Scientist: The target is cystatin-A2-like from Hyperolius riggenbachi, possibly one domain of it: MAAETTTEKRCPSAKPHVVGGFGEEHPANKAVEDACHAVKTDFQKKSGENVAMFHPVSYKSQVVSGTNYLIKVDCGSGSYAHIKVHVPLPHAKEQHPTLLSFKLHKKEEDPLVPFEQPVLDV

The starting design is a 70-residue minibinder: RREYVRRLYERFGANISFLRGFVDWYLYELEKSGSRRAARRKVIRYYREVNGIERDYLENMLDFLEELMN

The predicted pose of the binder on its target:
């Protein structure tokens, strides 16, 4: 397999399995949309923002006991949020996604970068 | 269980939270089905489809885990 034909700007390291960070950015998919929908009410409660629009645009993911998603969300009127959401493994007793943290008042062009976990580490 | 996670970390260097979930879920499925083959298949399918982890990497981790269990 020609490794150079996949993504030109990224060279895999000799040990790509040392997974501690978030992966590459991808367009939002159904799993990310479902995760956003599941945490919208909690986001509005914790941020103090009532948003009419809460559309995921893109995301990065991190493998944990489950999956952490870092999501760029269009909140309308040119305002974006970056949110971190945990989705548990299928065997977990509690299946509801958890809103871990967020950053408000982002612009569309702001890069989706990891930020510190505030309270919970799962 | 913690010993399995520690040994996997020493061998593979992967994220501890990932390894805990990996071990917990494999053991859960093994206990439920009684079949290592069935448990492996389910765990591999999930991590490939959801997290894009390579099959060979997952198989190597499972081989090592099963050796520890023996």
């Amino acid at each position: 397999m020609a490794a150079e034909t996949t993504t030109e700007k990224r060279c895999p390291s000799a040990k790509p399995h040392v997974v501690g960070g978030f992966g590459e950015e991808h367009p939002a998919n159904k799993a990310v949309e479902d995760a956003c929908h599941a945490v919208k009410t909690d986001f509005q409660k914790k941020s103090g923002e009532n948003v009419a629009m809460f559309h995921p645009v893109s995301y990065k993911s991190q493998v944990v006991s489950g999956t952490n998603y870092l999501i760029k969300v269009d909140c309308g009127s040119g305002s974006y949020a970056h949110i971190k959401v945990h989705v548990p493994l299928p065997h977990a007793k509690e299946q509801h996604p958890t809103l871990l943290s967020f950053k408000l008042h982002k612009k569309e062009e702001d890069p989706l970068v990891p930020f510190e976990q505030p309270v919970l580490d799962v | 269980r913690r010993e399995y996670v520690r040994r996997l970390y020493e061998r593979f260097g992967a994220n501890i939270s990932f390894l805990r979930g990996f071990v917990d879920w494999y053991l859960y499925e093994l206990e439920k089905s009684g079949s290592r083959r069935a448990a492996r298949r389910k765990v591999i399918r999930y991590y490939r489809e959801v997290n894009g982890i390579e099959r060979d990497y997952l198989e190597n981790m499972l081989d090592f885990l099963e050796e520890l269990m023996n």

What does the site look like?

Colleague: The target offers strand residues Val63, Thr67 and Tyr69, and loop residues His17 to Gly20, Val64, Ser65 and Leu89 to His91. The binder meets it mainly through helices 2 and 3. Every structure and binding outcome here comes from computation rather than measurement. Each variant builds on the running best, and only improvements carry forward.

Scientist: Does F18V/N51Y compromise binding relative to the starting design?

Colleague: Yes, severely, by prediction. Binder Phe18, in helix 2, rests on target Val63 and Val64. Binder Asn51, in helix 3, touches Val63 and hydrogen-bonds to target Thr67. No reliable pose emerges afterward: valine may reach too little, or tyrosine may crowd the strand.

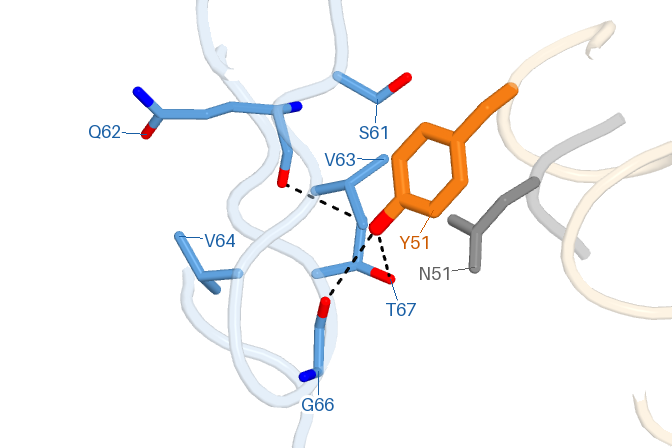
N51Y near target Val63 and Thr67, with the old side chain gray, the new one orange and target residues blue. Here and below, any dashes link polar atoms that lie close in one sampled model; a bond that most other predictions lack is treated as absent in the text.

Scientist: Estimate whether A14G/Y28R improves, impairs or maintains binding.

Colleague: It likely impairs it greatly, leaving no dependable pose. The binder's loop residue Ala14 has no steady contact, but its helix 2 Tyr28 lies against target His91. Arginine gives up that ring contact, while glycine could loosen the loop.

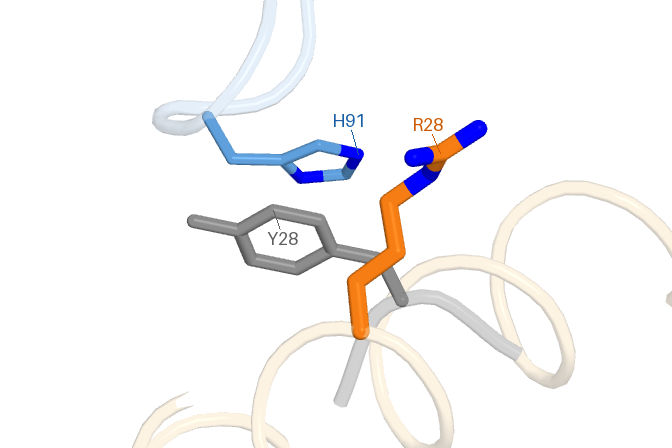
Y28R beside target His91.

Scientist: Suppose we introduce F18L/Y46E. What happens to binding?

Colleague: Predicted binding drops sharply, and the placement becomes uncertain. Binder Tyr46, in helix 3, covers target Leu89 and Pro90, a greasy surface that probably suits glutamate poorly. Leucine also removes the binder's Phe18 ring from the target valines.

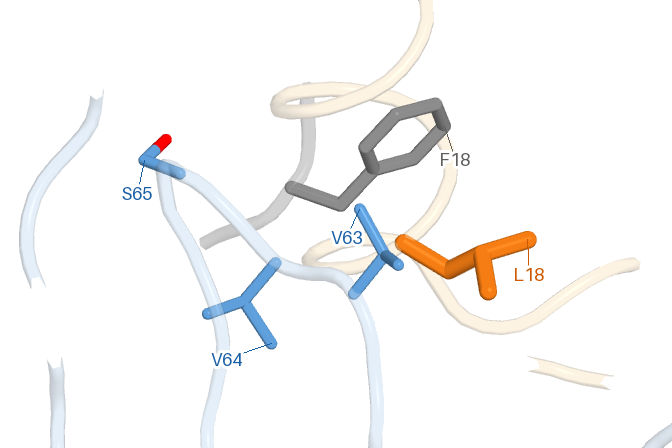
F18L beside target Val63, Val64 and Ser65.

Scientist: Does I16T/W25Y compromise binding?

Colleague: No, it's a predicted improvement and becomes the running best. Both positions are in helix 2. Binder Trp25 spans target Leu89, Pro90 and His91, whereas tyrosine keeps only the last two. Neither Ile16 nor Thr16 makes steady contact. The binder's loop residue Asn15 gains a hydrogen bond to the target's Val63 backbone. Perhaps the smaller ring lets the binder settle better, but neither substitution can claim the credit alone.

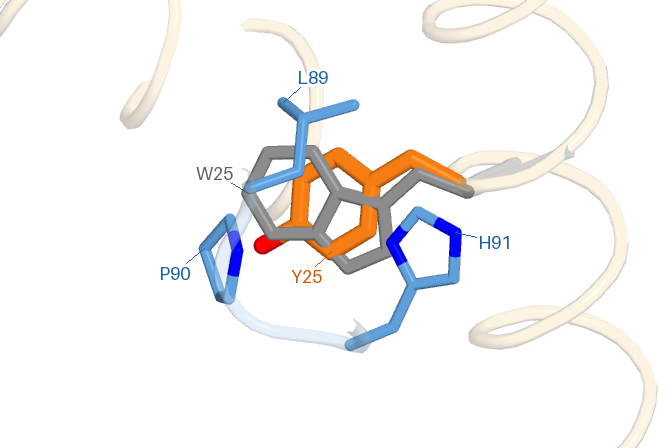
W25Y near target Leu89, Pro90 and His91, with the old binder laid onto the new pose.

Scientist: What's your estimate for G21A/V50N?

Colleague: Binding is likely much impaired, with no convincing pose. Binder Gly21, in helix 2, grazes target Ser65, Leu89 and His91, so even a methyl group might obstruct it. Binder Val50, in helix 3, brushes target Thr67 and Tyr69, and asparagine is more polar and less suited to a helix.

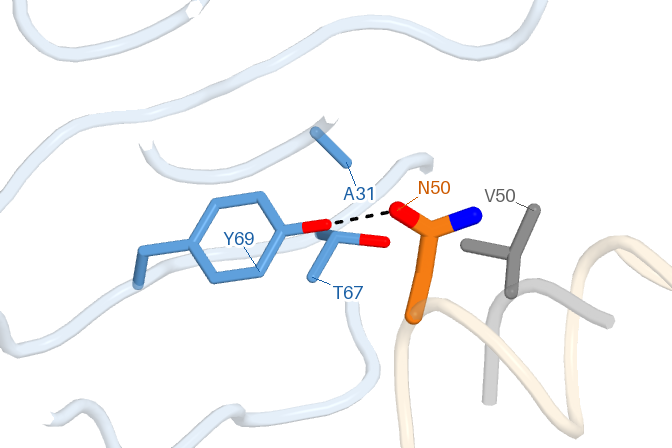
V50N near target Thr67 and Tyr69.

Scientist: What happens with Y47L/Y57H?

Colleague: Modelled binding falls steeply, and no settled pose remains. Binder Tyr47, in helix 3, leans on target Leu89, while binder Tyr57, in helix 4, meets target Pro12 and Val18. Both replacements are smaller and may leave those nonpolar surfaces uncovered.

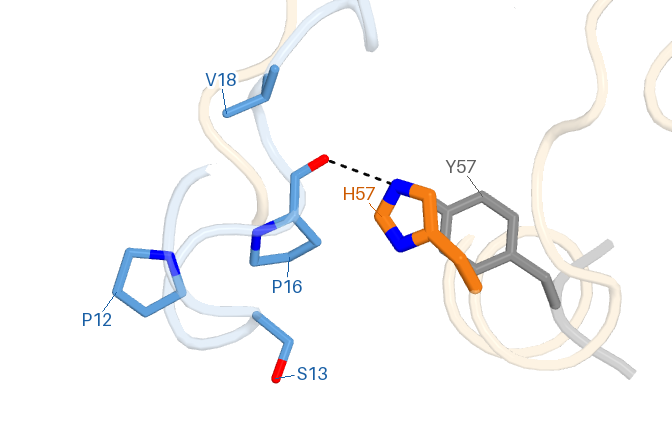
Y57H near target Pro12 and Val18.

Scientist: Does F18I/Y46L compromise binding?

Colleague: Yes, heavily, in the prediction. Binder Phe18 now touches target Val18 as well as Val63 and Val64, and binder Tyr46 still covers Leu89 and Pro90. Both replacements are hydrophobic, yet no trustworthy pose appears, suggesting that shape matters at one or both positions.

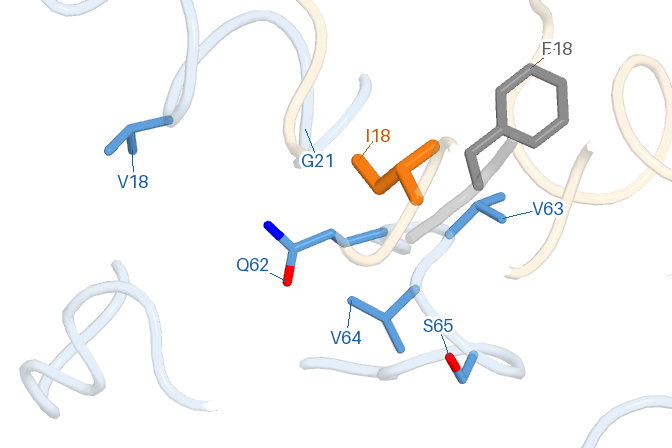
F18I among target Val18, Val63 and Val64.

Scientist: Estimate the effect of S17V/Y28N.

Colleague: It likely impairs binding badly. Binder Ser17, in helix 2, touches target Val64 and hydrogen-bonds to the target's Ser65 backbone through both its backbone and its hydroxyl. Valine keeps contact but loses those bonds. Binder Asn28 still touches target His91 and adds a hydrogen bond, apparently too little compensation. The pose shifts, and binder Asn15 loses its bond to Val63.

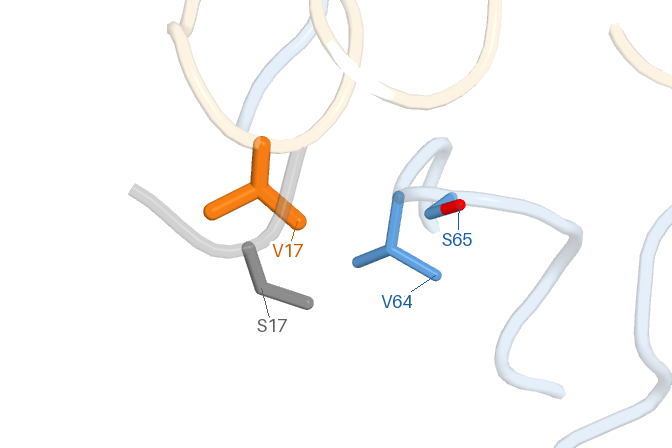
S17V beside target Val64 and Ser65.

Scientist: And if we introduce Y25L/Y46F?

Colleague: Expected binding decreases dramatically, with no credible pose. The binder's two tyrosines share the target loop from Leu89 to His91. Leucine removes one ring, and phenylalanine removes the other's hydroxyl. Tyr46 shows no hydrogen bond to the target, so the contacts don't reveal whether that hydroxyl matters.

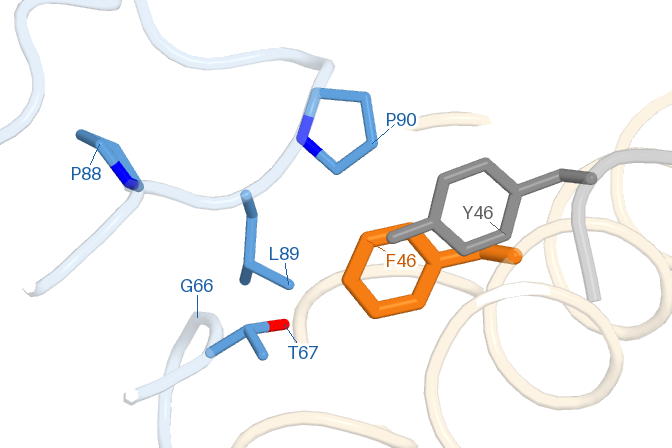
Y46F near target Leu89 and Pro90.

Scientist: Does F18L/Y46D compromise binding?

Colleague: Yes, the predicted loss is large, and the pose is again unresolved. Aspartate brings a short, charged side chain to target Leu89 and Pro90, while leucine replaces the binder's ring against the valines. As with the glutamate variant, either change could be responsible.

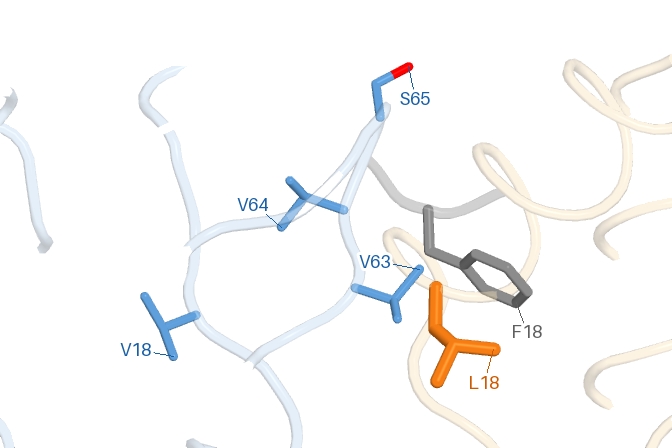
F18L near target Val18, Val63 and Val64.

Scientist: Would D24N/E54T improve, impair or maintain binding?

Colleague: It likely impairs it. Binder position 24, in helix 2, only grazes target His91 before and after, and loop position 54 has no steady contact either way. The contacts don't explain this, though losing two negative charges might weaken longer-range attraction.

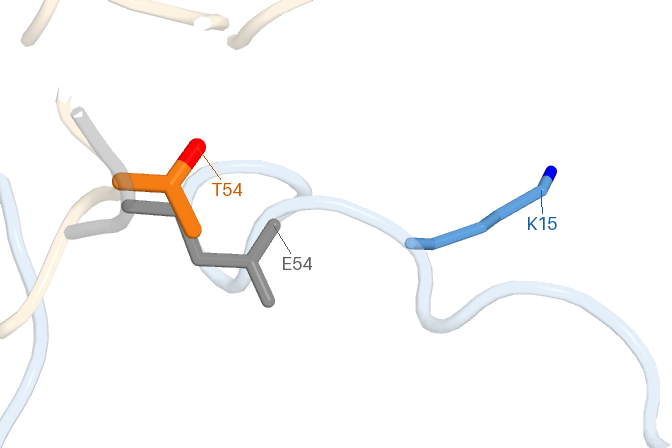
E54T near target Lys15.

Scientist: What happens to binding with F12I/Y25L?

Colleague: It's predicted to decrease. Binder position 12, in helix 1, makes no steady contact with either side chain. Binder Leu25 keeps target His91 but loses Pro90. Binder Ser17 and Gly21 gain backbone hydrogen bonds to target Ser65, but binder Asn15 loses a backbone bond to target Val18, and binder Tyr47 leaves Leu89. Thinner coverage of the Leu89 loop may outweigh the new bonds.

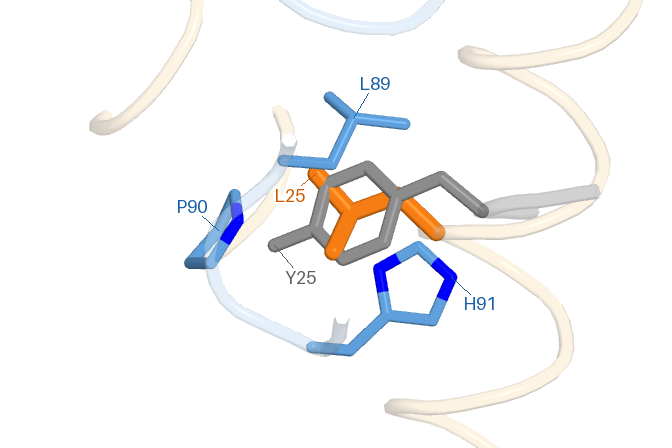
Y25L beside target Leu89, Pro90 and His91.

Scientist: Does N15S/Y46H compromise binding?

Colleague: No, it's predicted to improve it, making this the running best. Binder Asn15 bonds to the backbones of target Val18 and Val63 and touches Gly20, whereas serine only skims them. Binder His46 keeps tyrosine's contacts with Leu89 and Pro90. The pose shifts: binder Ser17 and Gly21 gain backbone bonds to target Ser65, and binder Tyr25 reaches Leu89. The smaller side chains may let helix 2 engage both target loops together, though their contributions can't be separated.

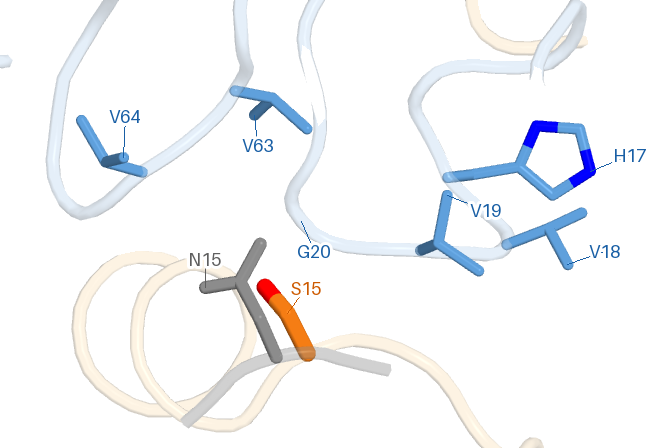
N15S near target Val18, Val19, Gly20 and Val63.

Scientist: Estimate what A14K/S17V does.

Colleague: It likely impairs binding greatly. Binder Ala14 just reaches target Val18, and lysine loses that contact. Binder Val17 touches target Val64 and Ser65 but forms none of serine's hydrogen bonds. Both S17V variants lose them, which points to their importance without isolating it.

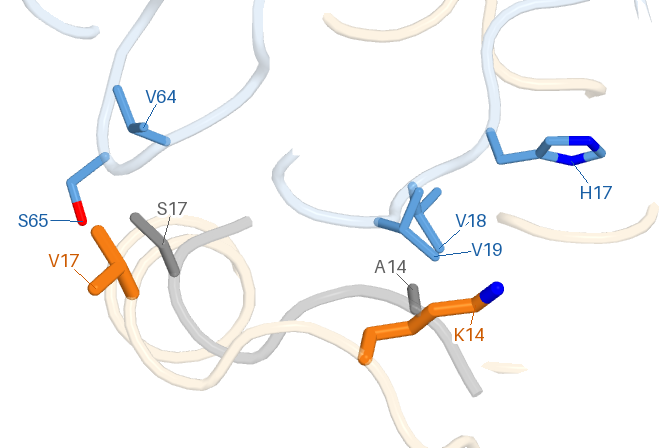
S17V and A14K near target Val18, Val64 and Ser65.

Scientist: Suppose we introduce A14F/Y28E. What happens?

Colleague: Computed binding decreases sharply. Binder Phe14 only brushes target Val18, as alanine does, and binder Glu28 still touches target His91. However, the pose shifts and binder Tyr47 loses Leu89. A flexible carboxylate may brace His91 less well than a ring, or the bulkier loop may disturb the fit.

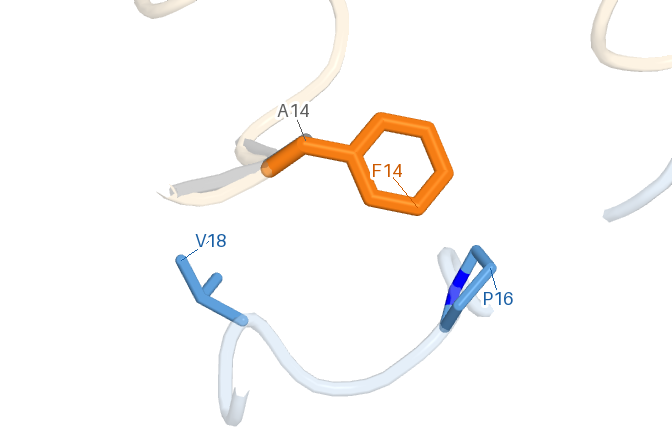
A14F near target Pro16 and Val18, with the old binder laid onto the new pose.

Scientist: Does S15L/G21H compromise binding?

Colleague: Yes, drastically, by prediction, and no firm pose is found. Binder Ser15 skims target Val18 to Gly20, and binder Gly21 bonds to target Ser65 through its backbone. Both substitutions add bulk, probably where there is little room.

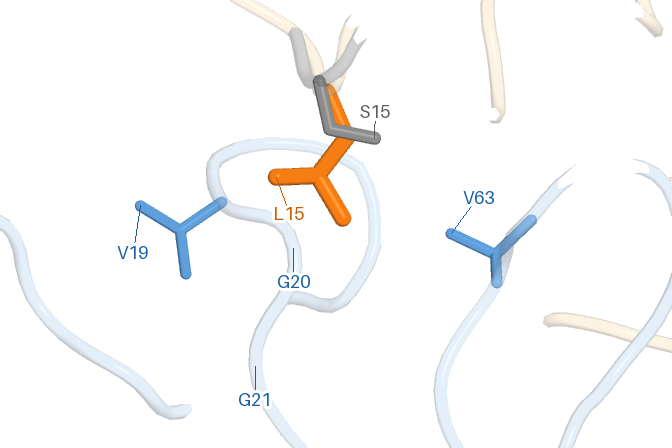
S15L near target Val19, Gly20 and Val63, with the variant laid onto the earlier design's pose.

Scientist: Estimate whether S15N/H46Q improves, impairs or maintains binding.

Colleague: It likely impairs it greatly. Binder Asn15 returns without its former hydrogen bonds, and binder Gln46 still touches target Leu89 and Pro90. The pose shifts, and although binder Phe18 gains target Val64, binder Ser17 and Gly21 lose their added bonds to Ser65. Asn15 works reasonably alongside Tyr46, so the missing ring at 46 is a plausible cause.

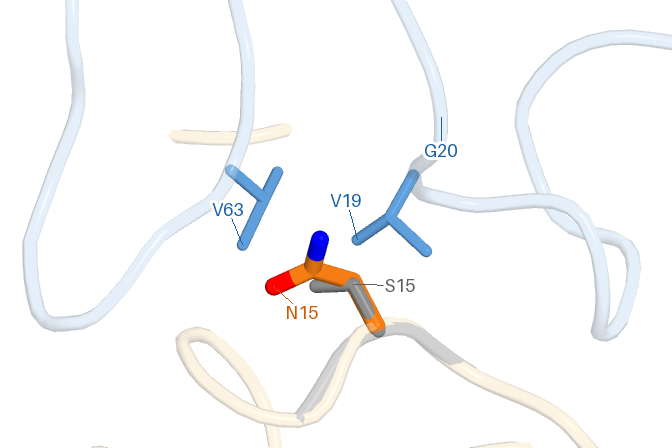
S15N near target Val19, Gly20 and Val63, with the old binder laid onto the new pose.

Scientist: Which design comes out best overall?

Colleague: The one carrying N15S/I16T/W25Y/Y46H, with a confidently modelled interface and far better predicted binding than the start: RREYVRRLYERFGASTSFLRGFVDYYLYELEKSGSRRAARRKVIRHYREVNGIERDYLENMLDFLEELMN

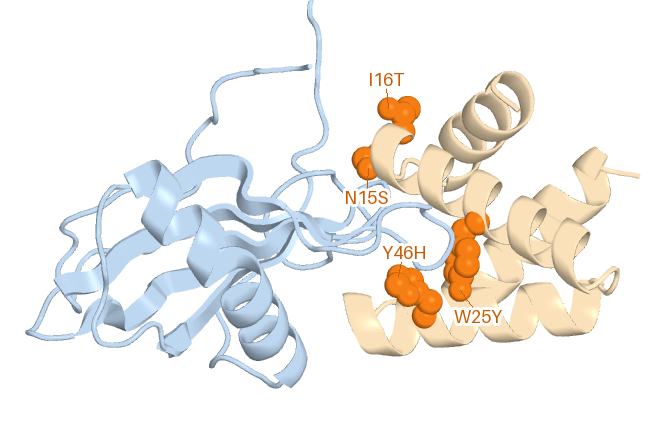
The final complex, with the target pale blue, the binder pale orange and side chains that differ from the start as orange spheres.

Scientist: So what does this target want from a binder?

Colleague: The predictions favor a close approach to target Ser65, with serine at binder position 17 for hydrogen bonding and glycine at 21 for clearance. Around target Val63, they favor binder Phe18, Tyr47 and Asn51, the last also bonding to target Thr67, with a small serine nearby at 15. Against target Leu89, Pro90 and His91, they favor aromatic rings with polar groups: binder Tyr25, Tyr28, His46 and Tyr47.

They disfavor added bulk at binder positions 15 and 21, valine at 17, aliphatic replacements for the rings, and acidic side chains at 28 or 46. Since every variant changes two residues, these preferences remain inferences from pairs.